The target is a thioredoxin-dependent peroxiredoxin from Gammaproteobacteria.

Target sequence: MPTETGAPPVVGSPIKDFTATVTGDRQISLSELRGKQVVIYFYPKASTPGCTTEGGDFRDNKAHFDAANTVILGVSRDGLKAQQNFKDKQGFNFELVTDKEEAVCQLFDVIKLKKLYGKEHLGIERSTFLIDSAGHLAQEWRKVKVKGHVEEVLAAAQALHRGE

Starting minibinder: MVERLRRMAKRLIRDLEHYLKHMILSEETRREIRRYIRETKRYLKGLEKYANNPKFVRKVREFLEKLVVWMRMKFGGVDDIEEDDLSPQ

Predicted starting complex, target first:
Amino acid sequence: MPTETGAPPVVGSPIKDFTATVTGDRQISLSELRGKQVVIYFYPKASTPGCTTEGGDFRDNKAHFDAANTVILGVSRDGLKAQQNFKDKQGFNFELVTDKEEAVCQLFDVIKLKKLYGKEHLGIERSTFLIDSAGHLAQEWRKVKVKGHVEEVLAAAQALHRGE
Amino acid sequence: MVERLRRMAKRLIRDLEHYLKHMILSEETRREIRRYIRETKRYLKGLEKYANNPKFVRKVREFLEKLVVWMRMKFGGVDDIEEDDLSPQ
Repeated sequence: MPTETGAPPVVGSPIKDFTATVTGDRQISLSELRGKQVVIYFYPKASTPGCTTEGGDFRDNKAHFDAANTVILGVSRDGLKAQQNFKDKQGFNFELVTDKEEAVCQLFDVIKLKKLYGKEHLGIERSTFLIDSAGHLAQEWRKVKVKGHVEEVLAAAQALHRGE
Repeated sequence: MVERLRRMAKRLIRDLEHYLKHMILSEETRREIRRYIRETKRYLKGLEKYANNPKFVRKVREFLEKLVVWMRMKFGGVDDIEEDDLSPQ
């Protein structure tokens, strides 16, 4: 999946379809969500404090996303067991994608080289994407800081929904 | 500078305790985390007595930097910590 799948999505363009395993050990495809807006957010590692706060913020706002006709999906490279543990312990009311092979992460170009005190590794850069009901990218957030983020995403989802 | 190290040490203890409570971890990794929590608490208490000793303060800073790197490499955690967070003002 080197050249075409390595290009990041562009606002206004359709997102390439994908199928992924989610919590509950079932499959979901982006194309089956047509007719609904989709928020896909990417987090580095299940059950870490920042990821727990971010997921909790989405959980606490789920009713508002529902009212804006918006489905929430959380994505990390954790396996199904770790994702299911994360969802269950935190009471998340949306599904988590297990992207261990990075197919979804690479589609959205969210794997970045991270450096700290002379050490490097490839990891997920916290990111969020709002996809409209026709499957086109409406907005992206990269290098996300958790504080205030979910409120910003919700406002964008509501504005997008009003313009439908 | 010492207050920044104190705040970072307290934060890292909270983060490591969060990992123990919520992550699925091997017993070996749990032991590593508990060891780091103990050592970090020891340095935090030492800052009460030796805050004016530059060699001690440097030792604490170097330990915390090493711990942050280990946590990020091992878990992907603490991704909002930057290199300047432990630097002198």

Every structure and binding effect described here is computed, not measured.

## Round 1: Val69 and Leu86

Q: The binder's Val69 rests against target Tyr117 and Lys119, and its Leu86 against Tyr117. Could alanine in place of Val69, with glycine in place of Leu86, cost the binder some of its predicted grip?

A: Yes, the predicted grip loosens greatly, and the starting design remains the running best. No reliable pose emerges. Trimming both side chains may leave Tyr117 too exposed, though neither substitution can be blamed alone.

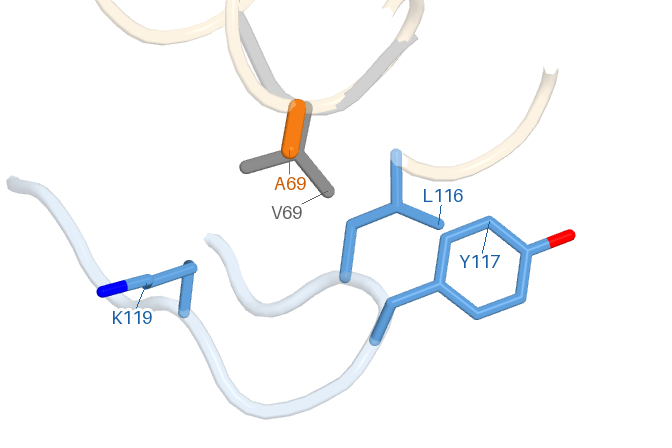
Alanine in place of Val69, overlaid on the earlier pose near target Leu116, Tyr117 and Lys119, with the old side chain gray, the new one orange and target residues blue. These views use one predicted model apiece and draw its polar contacts as dashes; the description keeps to bonds found in a majority of the models.

## Round 2: Asp15 and Arg72

Q: Binder Asp15 touches target Pro49, and Arg72 lies against target Leu116 and His121. My colleague thinks serine in place of Asp15, with methionine in place of Arg72, is predicted to bind more poorly than the running best. Is that true?

A: No, predicted binding is comparable, and neither is kept. Ser15 only grazes Pro49, while Met72 retains arginine's partners, suggesting that position 72 supplies packing more than charge.

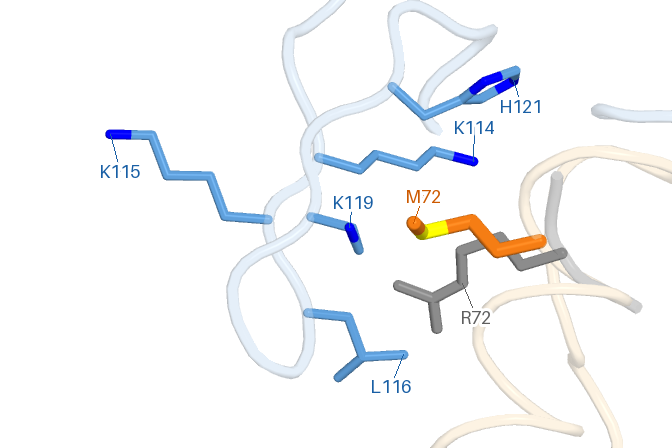
Methionine in place of Arg72, near target Leu116 and His121.

## Round 3: Ile24 and Asp80

Q: In the binder's loops, Ile24 meets target Lys81 and Asn85, and Asp80 brushes target Lys145. Would weaker binding be expected with leucine in place of Ile24 and isoleucine in place of Asp80?

A: Yes, much weaker binding is predicted, so both are dropped. Leu24 keeps the same neighbors and Ile80 reaches target Lys45 and Thr48, but binder Glu83 loses its backbone hydrogen bond to target Tyr117. The acidic loop may shift unfavorably.

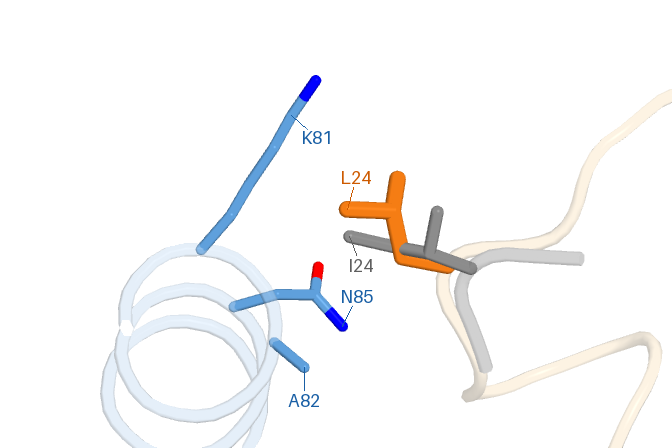
Leucine in place of Ile24, near target Lys81, Ala82 and Asn85.

## Round 4: Ile24 and Glu83

Q: Binder Ile24 sits against target Lys81 and Asn85, while Glu83 touches target Leu116 and Tyr117 and hydrogen-bonds with the latter. Could alanine in place of Ile24, plus serine in place of Glu83, loosen the modelled grip?

A: Yes, the modelled grip is far looser, and the pair is discarded. Ala24 hardly reaches Asn85, and Ser83 skims target Lys115 and Leu116 without holding Tyr117. The shorter side chains probably give up support at separate patches.

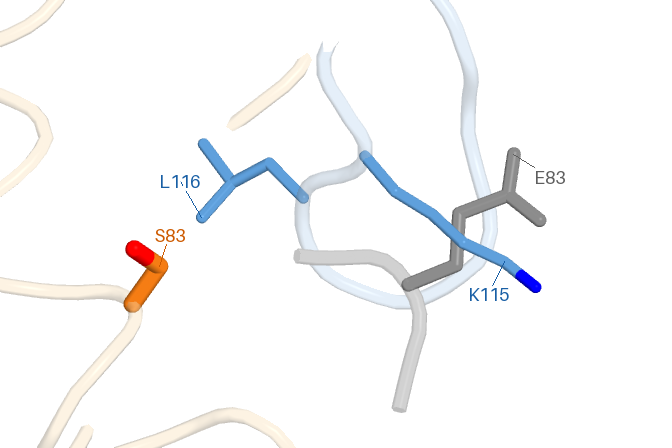
Serine in place of Glu83, near target Lys115 and Leu116, with the old binder overlaid on the new pose.

## Round 5: Asp15 and Tyr19

Q: On the binder's first helix, Asp15 contacts target Pro49, and Tyr19 covers target Thr48 and Pro49. Is my colleague right that proline in place of Asp15, with lysine in place of Tyr19, gives poorer computed binding?

A: Yes, binding is predicted to be far poorer, and the running best stands. The binder finds no dependable placement. Proline may disrupt the helix, and lysine lacks a flat ring to lay against Pro49.

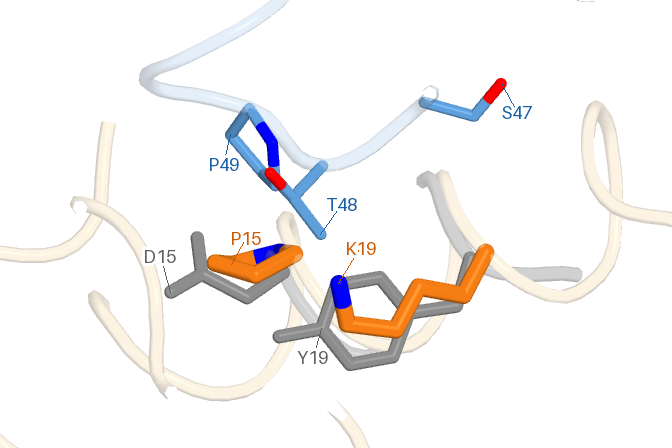
Lysine in place of Tyr19 and proline in place of Asp15, overlaid on the earlier pose near target Ser47, Thr48 and Pro49.

## Round 6: Ile24 and Glu65

Q: Binder Ile24 adjoins target Lys81 and Asn85, and Glu65, on the third helix, leans on target Tyr117. Would one anticipate a drop in predicted binding with arginine in place of Ile24 and aspartate in place of Glu65?

A: Yes, far weaker binding is expected, and neither stays. The pose becomes uncertain. Arginine might be repelled by Lys81, or aspartate might be too short to cover Tyr117.

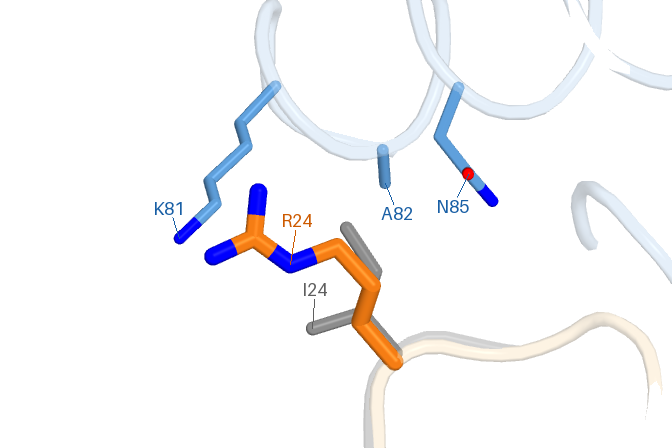
Arginine in place of Ile24, overlaid on the earlier pose near target Lys81, Ala82 and Asn85.

## Round 7: Asp15 and Glu82

Q: Binder Asp15 lies on target Pro49, and Glu82 forms a salt bridge with target Lys145. Could glutamate in place of Asp15, with histidine in place of Glu82, cost some predicted grip?

A: Yes, the predicted grip loosens, so both are set aside. Glu15 still touches Pro49, but His82 makes only glancing contacts, and binder Glu83 loses its backbone hydrogen bond to target Tyr117. The missing salt bridge is a plausible cause.

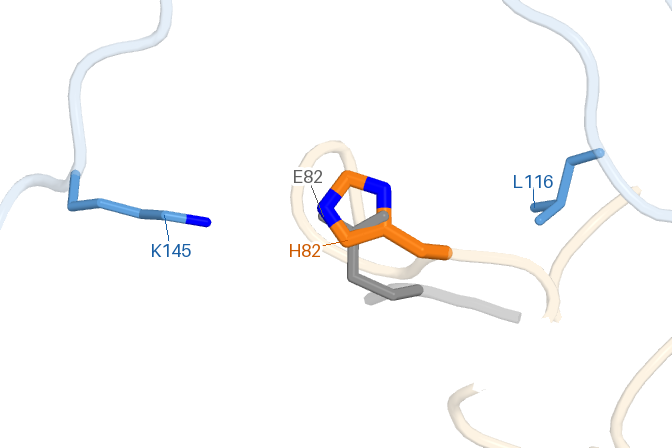
Histidine in place of Glu82, near target Leu116 and Lys145.

## Round 8: Glu65 and Phe75

Q: Binder Glu65 rests on target Tyr117, while Phe75 scarcely reaches target Lys45 and Thr48. My colleague expects poorer computed binding from lysine in place of Glu65 and aspartate in place of Phe75. Do you agree?

A: No, computed binding is about the same, and the running best is unchanged. Lys65 still meets Tyr117, so length may matter more than charge there. Asp75 forms a salt bridge with Lys45, without an evident net benefit.

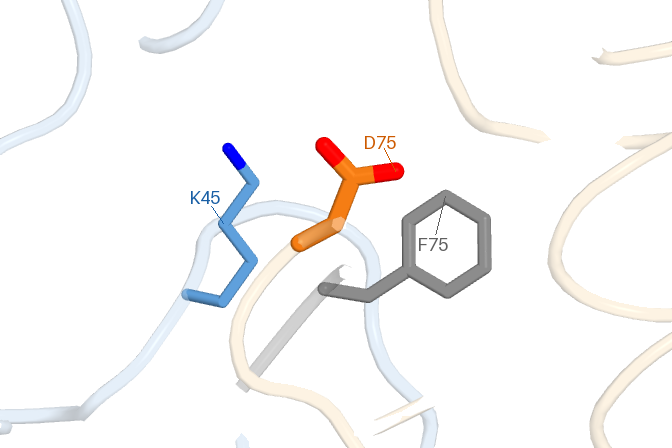
Aspartate in place of Phe75, near target Lys45.

## Round 9: Asp15 and His22

Q: Binder Asp15 touches target Pro49, while His22 hydrogen-bonds to target Gln90 and, through its backbone, to target Asn85. Would weaker binding be predicted with arginine in place of Asp15 and serine in place of His22?

A: Yes, a large loss is predicted, and both are rejected. No convincing complex forms. Serine may fall short of Gln90, or arginine may crowd Pro49.

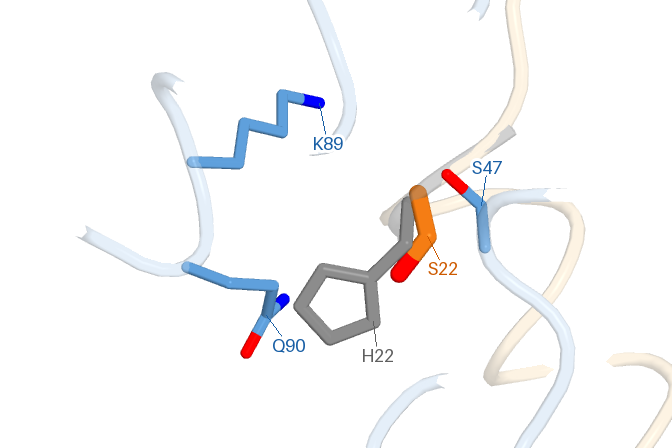
Serine in place of His22, near target Ser47, Lys89 and Gln90.

## Round 10: Val69 and Glu82

Q: Binder Val69 contacts target Tyr117 and Lys119, and Glu82 pairs with target Lys145. Could isoleucine in place of Val69, with aspartate in place of Glu82, weaken the modelled hold?

A: Yes, the modelled hold weakens, and neither is retained. Ile69 keeps valine's contacts, but Asp82 loses the salt bridge. Together with round 7, this suggests that reaching Lys145 takes glutamate's length as well as its charge.

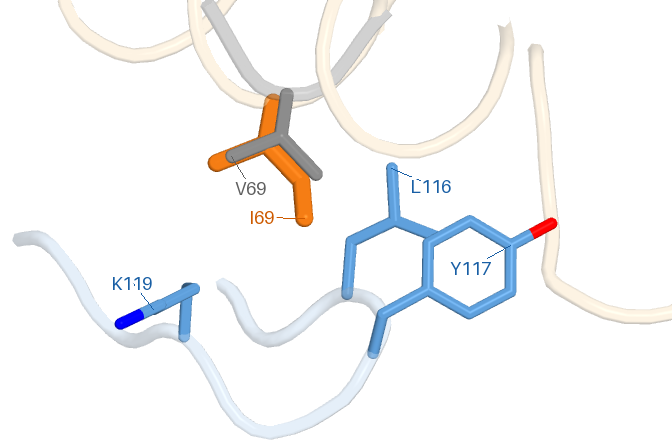
Isoleucine in place of Val69, near target Leu116, Tyr117 and Lys119.

## Round 11: Gly77 and Leu86

Q: Binder Gly77 grazes target Thr48, and Leu86 lies against target Tyr117. Is it true, as my colleague thinks, that alanine in place of Gly77 and isoleucine in place of Leu86 give poorer predicted binding?

A: No, predicted binding is comparable, so the starting design stays. Ala77 settles on Thr48 and Ile86 keeps Tyr117, while binder His22 loses its hydrogen bond to target Gln90. Gains and losses may cancel.

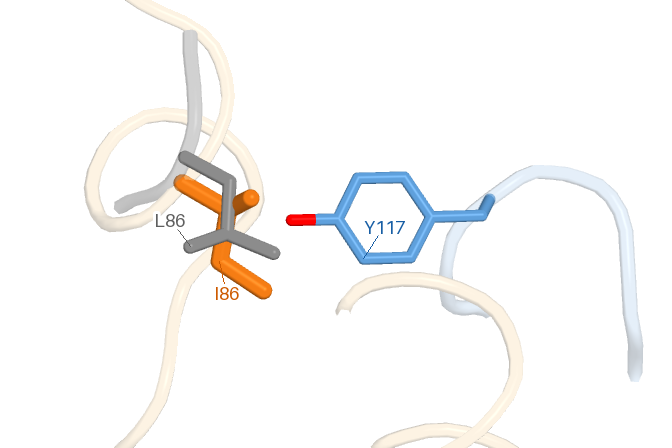
Isoleucine in place of Leu86, near target Tyr117.

## Round 12: Tyr19 and Glu65

Q: Binder Tyr19 covers target Thr48 and Pro49, and Glu65 meets target Tyr117. Would weaker binding be expected with phenylalanine in place of Tyr19 and aspartate in place of Glu65?

A: Yes, much weaker binding is expected, and both are dropped. The model cannot place the binder with confidence. Asp65 also features in round 6, which makes it a suspect, but tyrosine's lost hydroxyl could matter too.

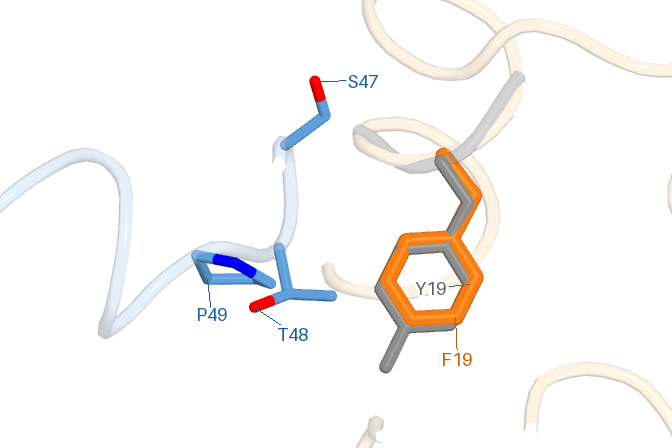
Phenylalanine in place of Tyr19, near target Ser47, Thr48 and Pro49.

## Round 13: Val69 and Gly76

Q: Binder Val69 touches target Tyr117 and Lys119, and Gly76 just brushes target Pro44. Could glutamine in place of Val69, with phenylalanine in place of Gly76, cost the binder some of its computed grip?

A: Yes, the predicted grip loosens sharply, and neither is kept. No trustworthy pose results. The loop may need glycine's flexibility, or glutamine may be too long and polar beside Tyr117.

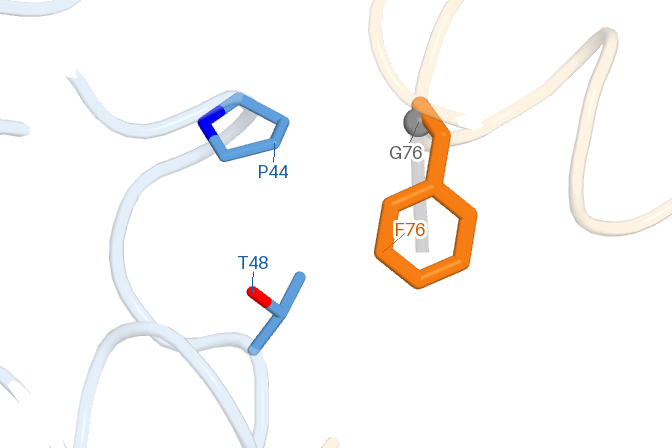
Phenylalanine in place of Gly76, overlaid on the earlier pose near target Pro44 and Thr48.

## Round 14: His22 and Glu65

Q: Binder His22 hydrogen-bonds with target Asn85 and Gln90, and Glu65 leans on target Tyr117. My colleague thinks aspartate in place of His22, with arginine in place of Glu65, gives poorer modelled binding. What is your opinion?

A: The variant is predicted to bind more strongly, and it becomes the running best. Asp22 preserves both hydrogen bonds, Arg65 stays on Tyr117, and binder Glu82 gains a backbone hydrogen bond to that tyrosine. Aspartate may suit nearby target Lys89, and arginine may favor the aromatic ring, but their contributions cannot be separated.

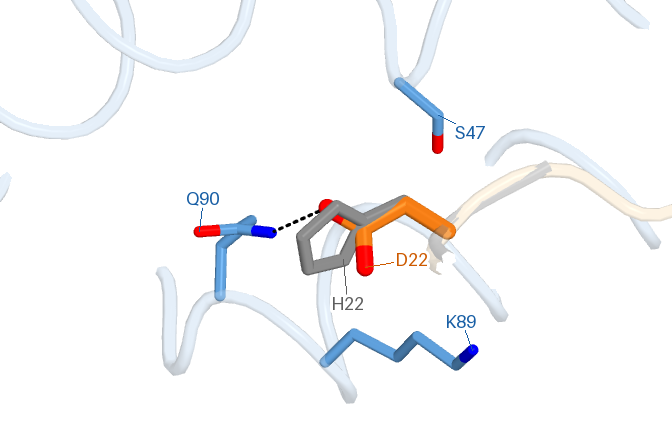
Aspartate in place of His22, near target Ser47, Lys89 and Gln90.

## Round 15: His18 and Asp79

Q: Binder His18 nestles against target Thr48, Pro49 and Thr52, hydrogen-bonding to Thr52 and the backbone of Ser47. Binder Asp79 touches target Pro44 and forms a salt bridge with Arg126. Would one anticipate a drop in predicted binding with glycine in place of His18 and glutamate in place of Asp79?

A: Yes, far weaker binding is predicted, so the round 14 design stands. Glu79 keeps aspartate's contacts, whereas Gly18 has no lasting contact, and binder Tyr19 and Asp22 lose target Pro49 and Gln90, respectively. Histidine probably anchors this helix.

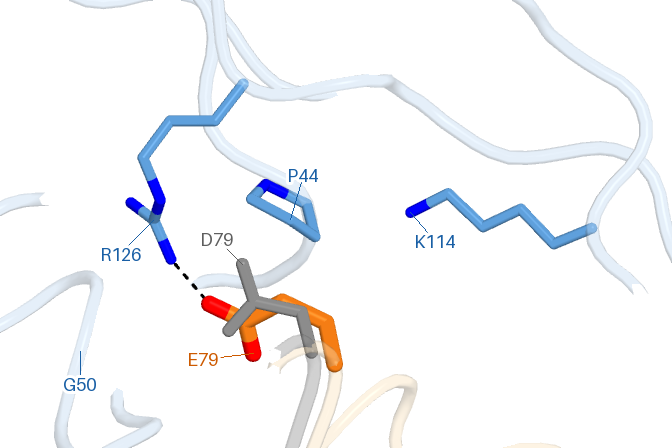
Glutamate in place of Asp79, near target Pro44, Gly50, Lys114 and Arg126.

## Round 16: Val69 and Arg72

Q: In the running best, Val69 contacts target Leu116, Tyr117 and Lys119, and Arg72 rests on target His121. Could alanine in place of Val69, with phenylalanine in place of Arg72, loosen the predicted grip?

A: No, the predicted grip tightens, and both are carried forward. Ala69 makes only light contact, but Phe72 spreads across target Lys114 to Leu116 and Lys119 to His121, its backbone hydrogen-bonding to His121. The backbone of binder Gly76 also bonds to Lys114. Alanine may make room for the ring to settle on these strands.

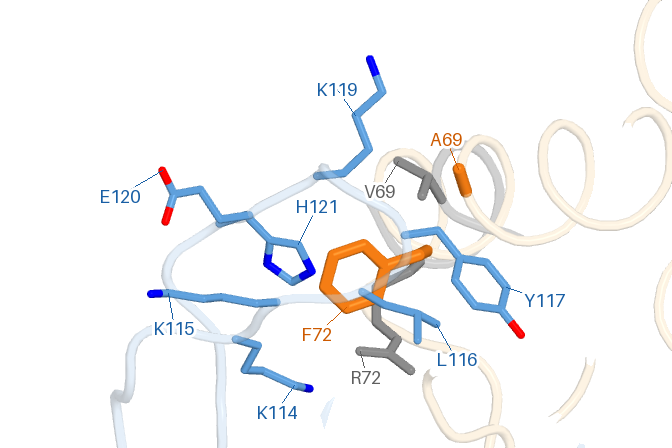
Phenylalanine in place of Arg72 and alanine in place of Val69, near target Lys114, Leu116, Tyr117, Lys119 and His121.

## Round 17: Met23 and Ala69

Q: Binder Met23 touches target Lys45 and Ser47, and Ala69 skims target Tyr117 and Lys119. Is my colleague right that phenylalanine in place of Met23, with valine in place of Ala69, is expected to bind more poorly?

A: Yes, predicted binding is far poorer, and neither is kept. Phe23 adds target Thr48 and Val69 packs more closely, yet binder Phe72 loses its hydrogen bond to target His121, and binder Met73 loses contact with it. Valine may keep the helix from seating, though Phe23 could share the blame.

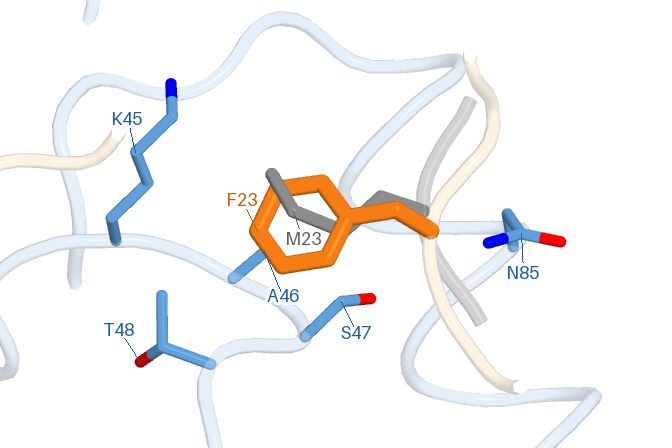
Phenylalanine in place of Met23, near target Lys45, Ser47 and Thr48.

## What this target wants

The best design overall comes from round 16 and carries Asp22, Arg65, Ala69 and Phe72. It has a confidently modelled interface and is predicted to bind far better than the starting design.

Final sequence: MVERLRRMAKRLIRDLEHYLKDMILSEETRREIRRYIRETKRYLKGLEKYANNPKFVRKVREFLRKLVAWMFMKFGGVDDIEEDDLSPQ

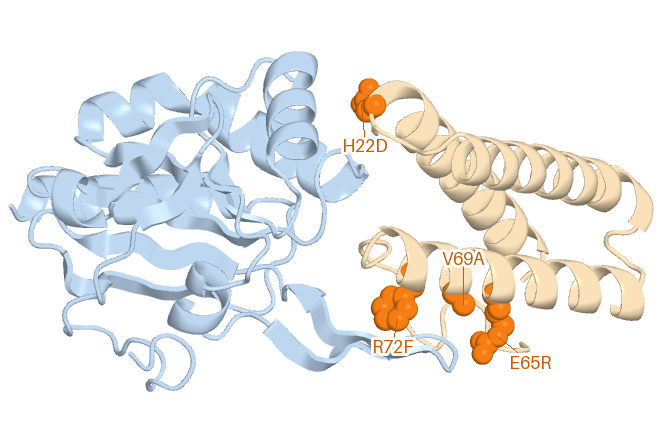
The whole final complex, with the target pale blue, the binder pale orange and side chains that differ from the start as orange spheres.

Every round pairs two substitutions, so single-position preferences are inferences. Against the target's Ser47 to Thr52, the predictions favor binder His18 for hydrogen bonding and packing, with Tyr19 beside it. They favor aspartate at binder position 22, bonding to target Gln90, and isoleucine at 24 against target Lys81 and Asn85.

On the target's Lys114 to His121, they favor an aromatic ring at binder position 72 paired with a small residue at 69. Target Tyr117 appears to want a long side chain at binder position 65, along with the hydrogen bonds of Glu83 and a nonpolar residue at 86. Acidic residues at binder positions 79 and 82 meet target Arg126 and Lys145, with glutamate preferred at 82.

The predictions argue against stripping away these side chains, shortening 65 or 82 to aspartate, putting proline in the first helix, or adding bulk at 23 or 76. An extra contact or salt bridge does not by itself improve predicted binding.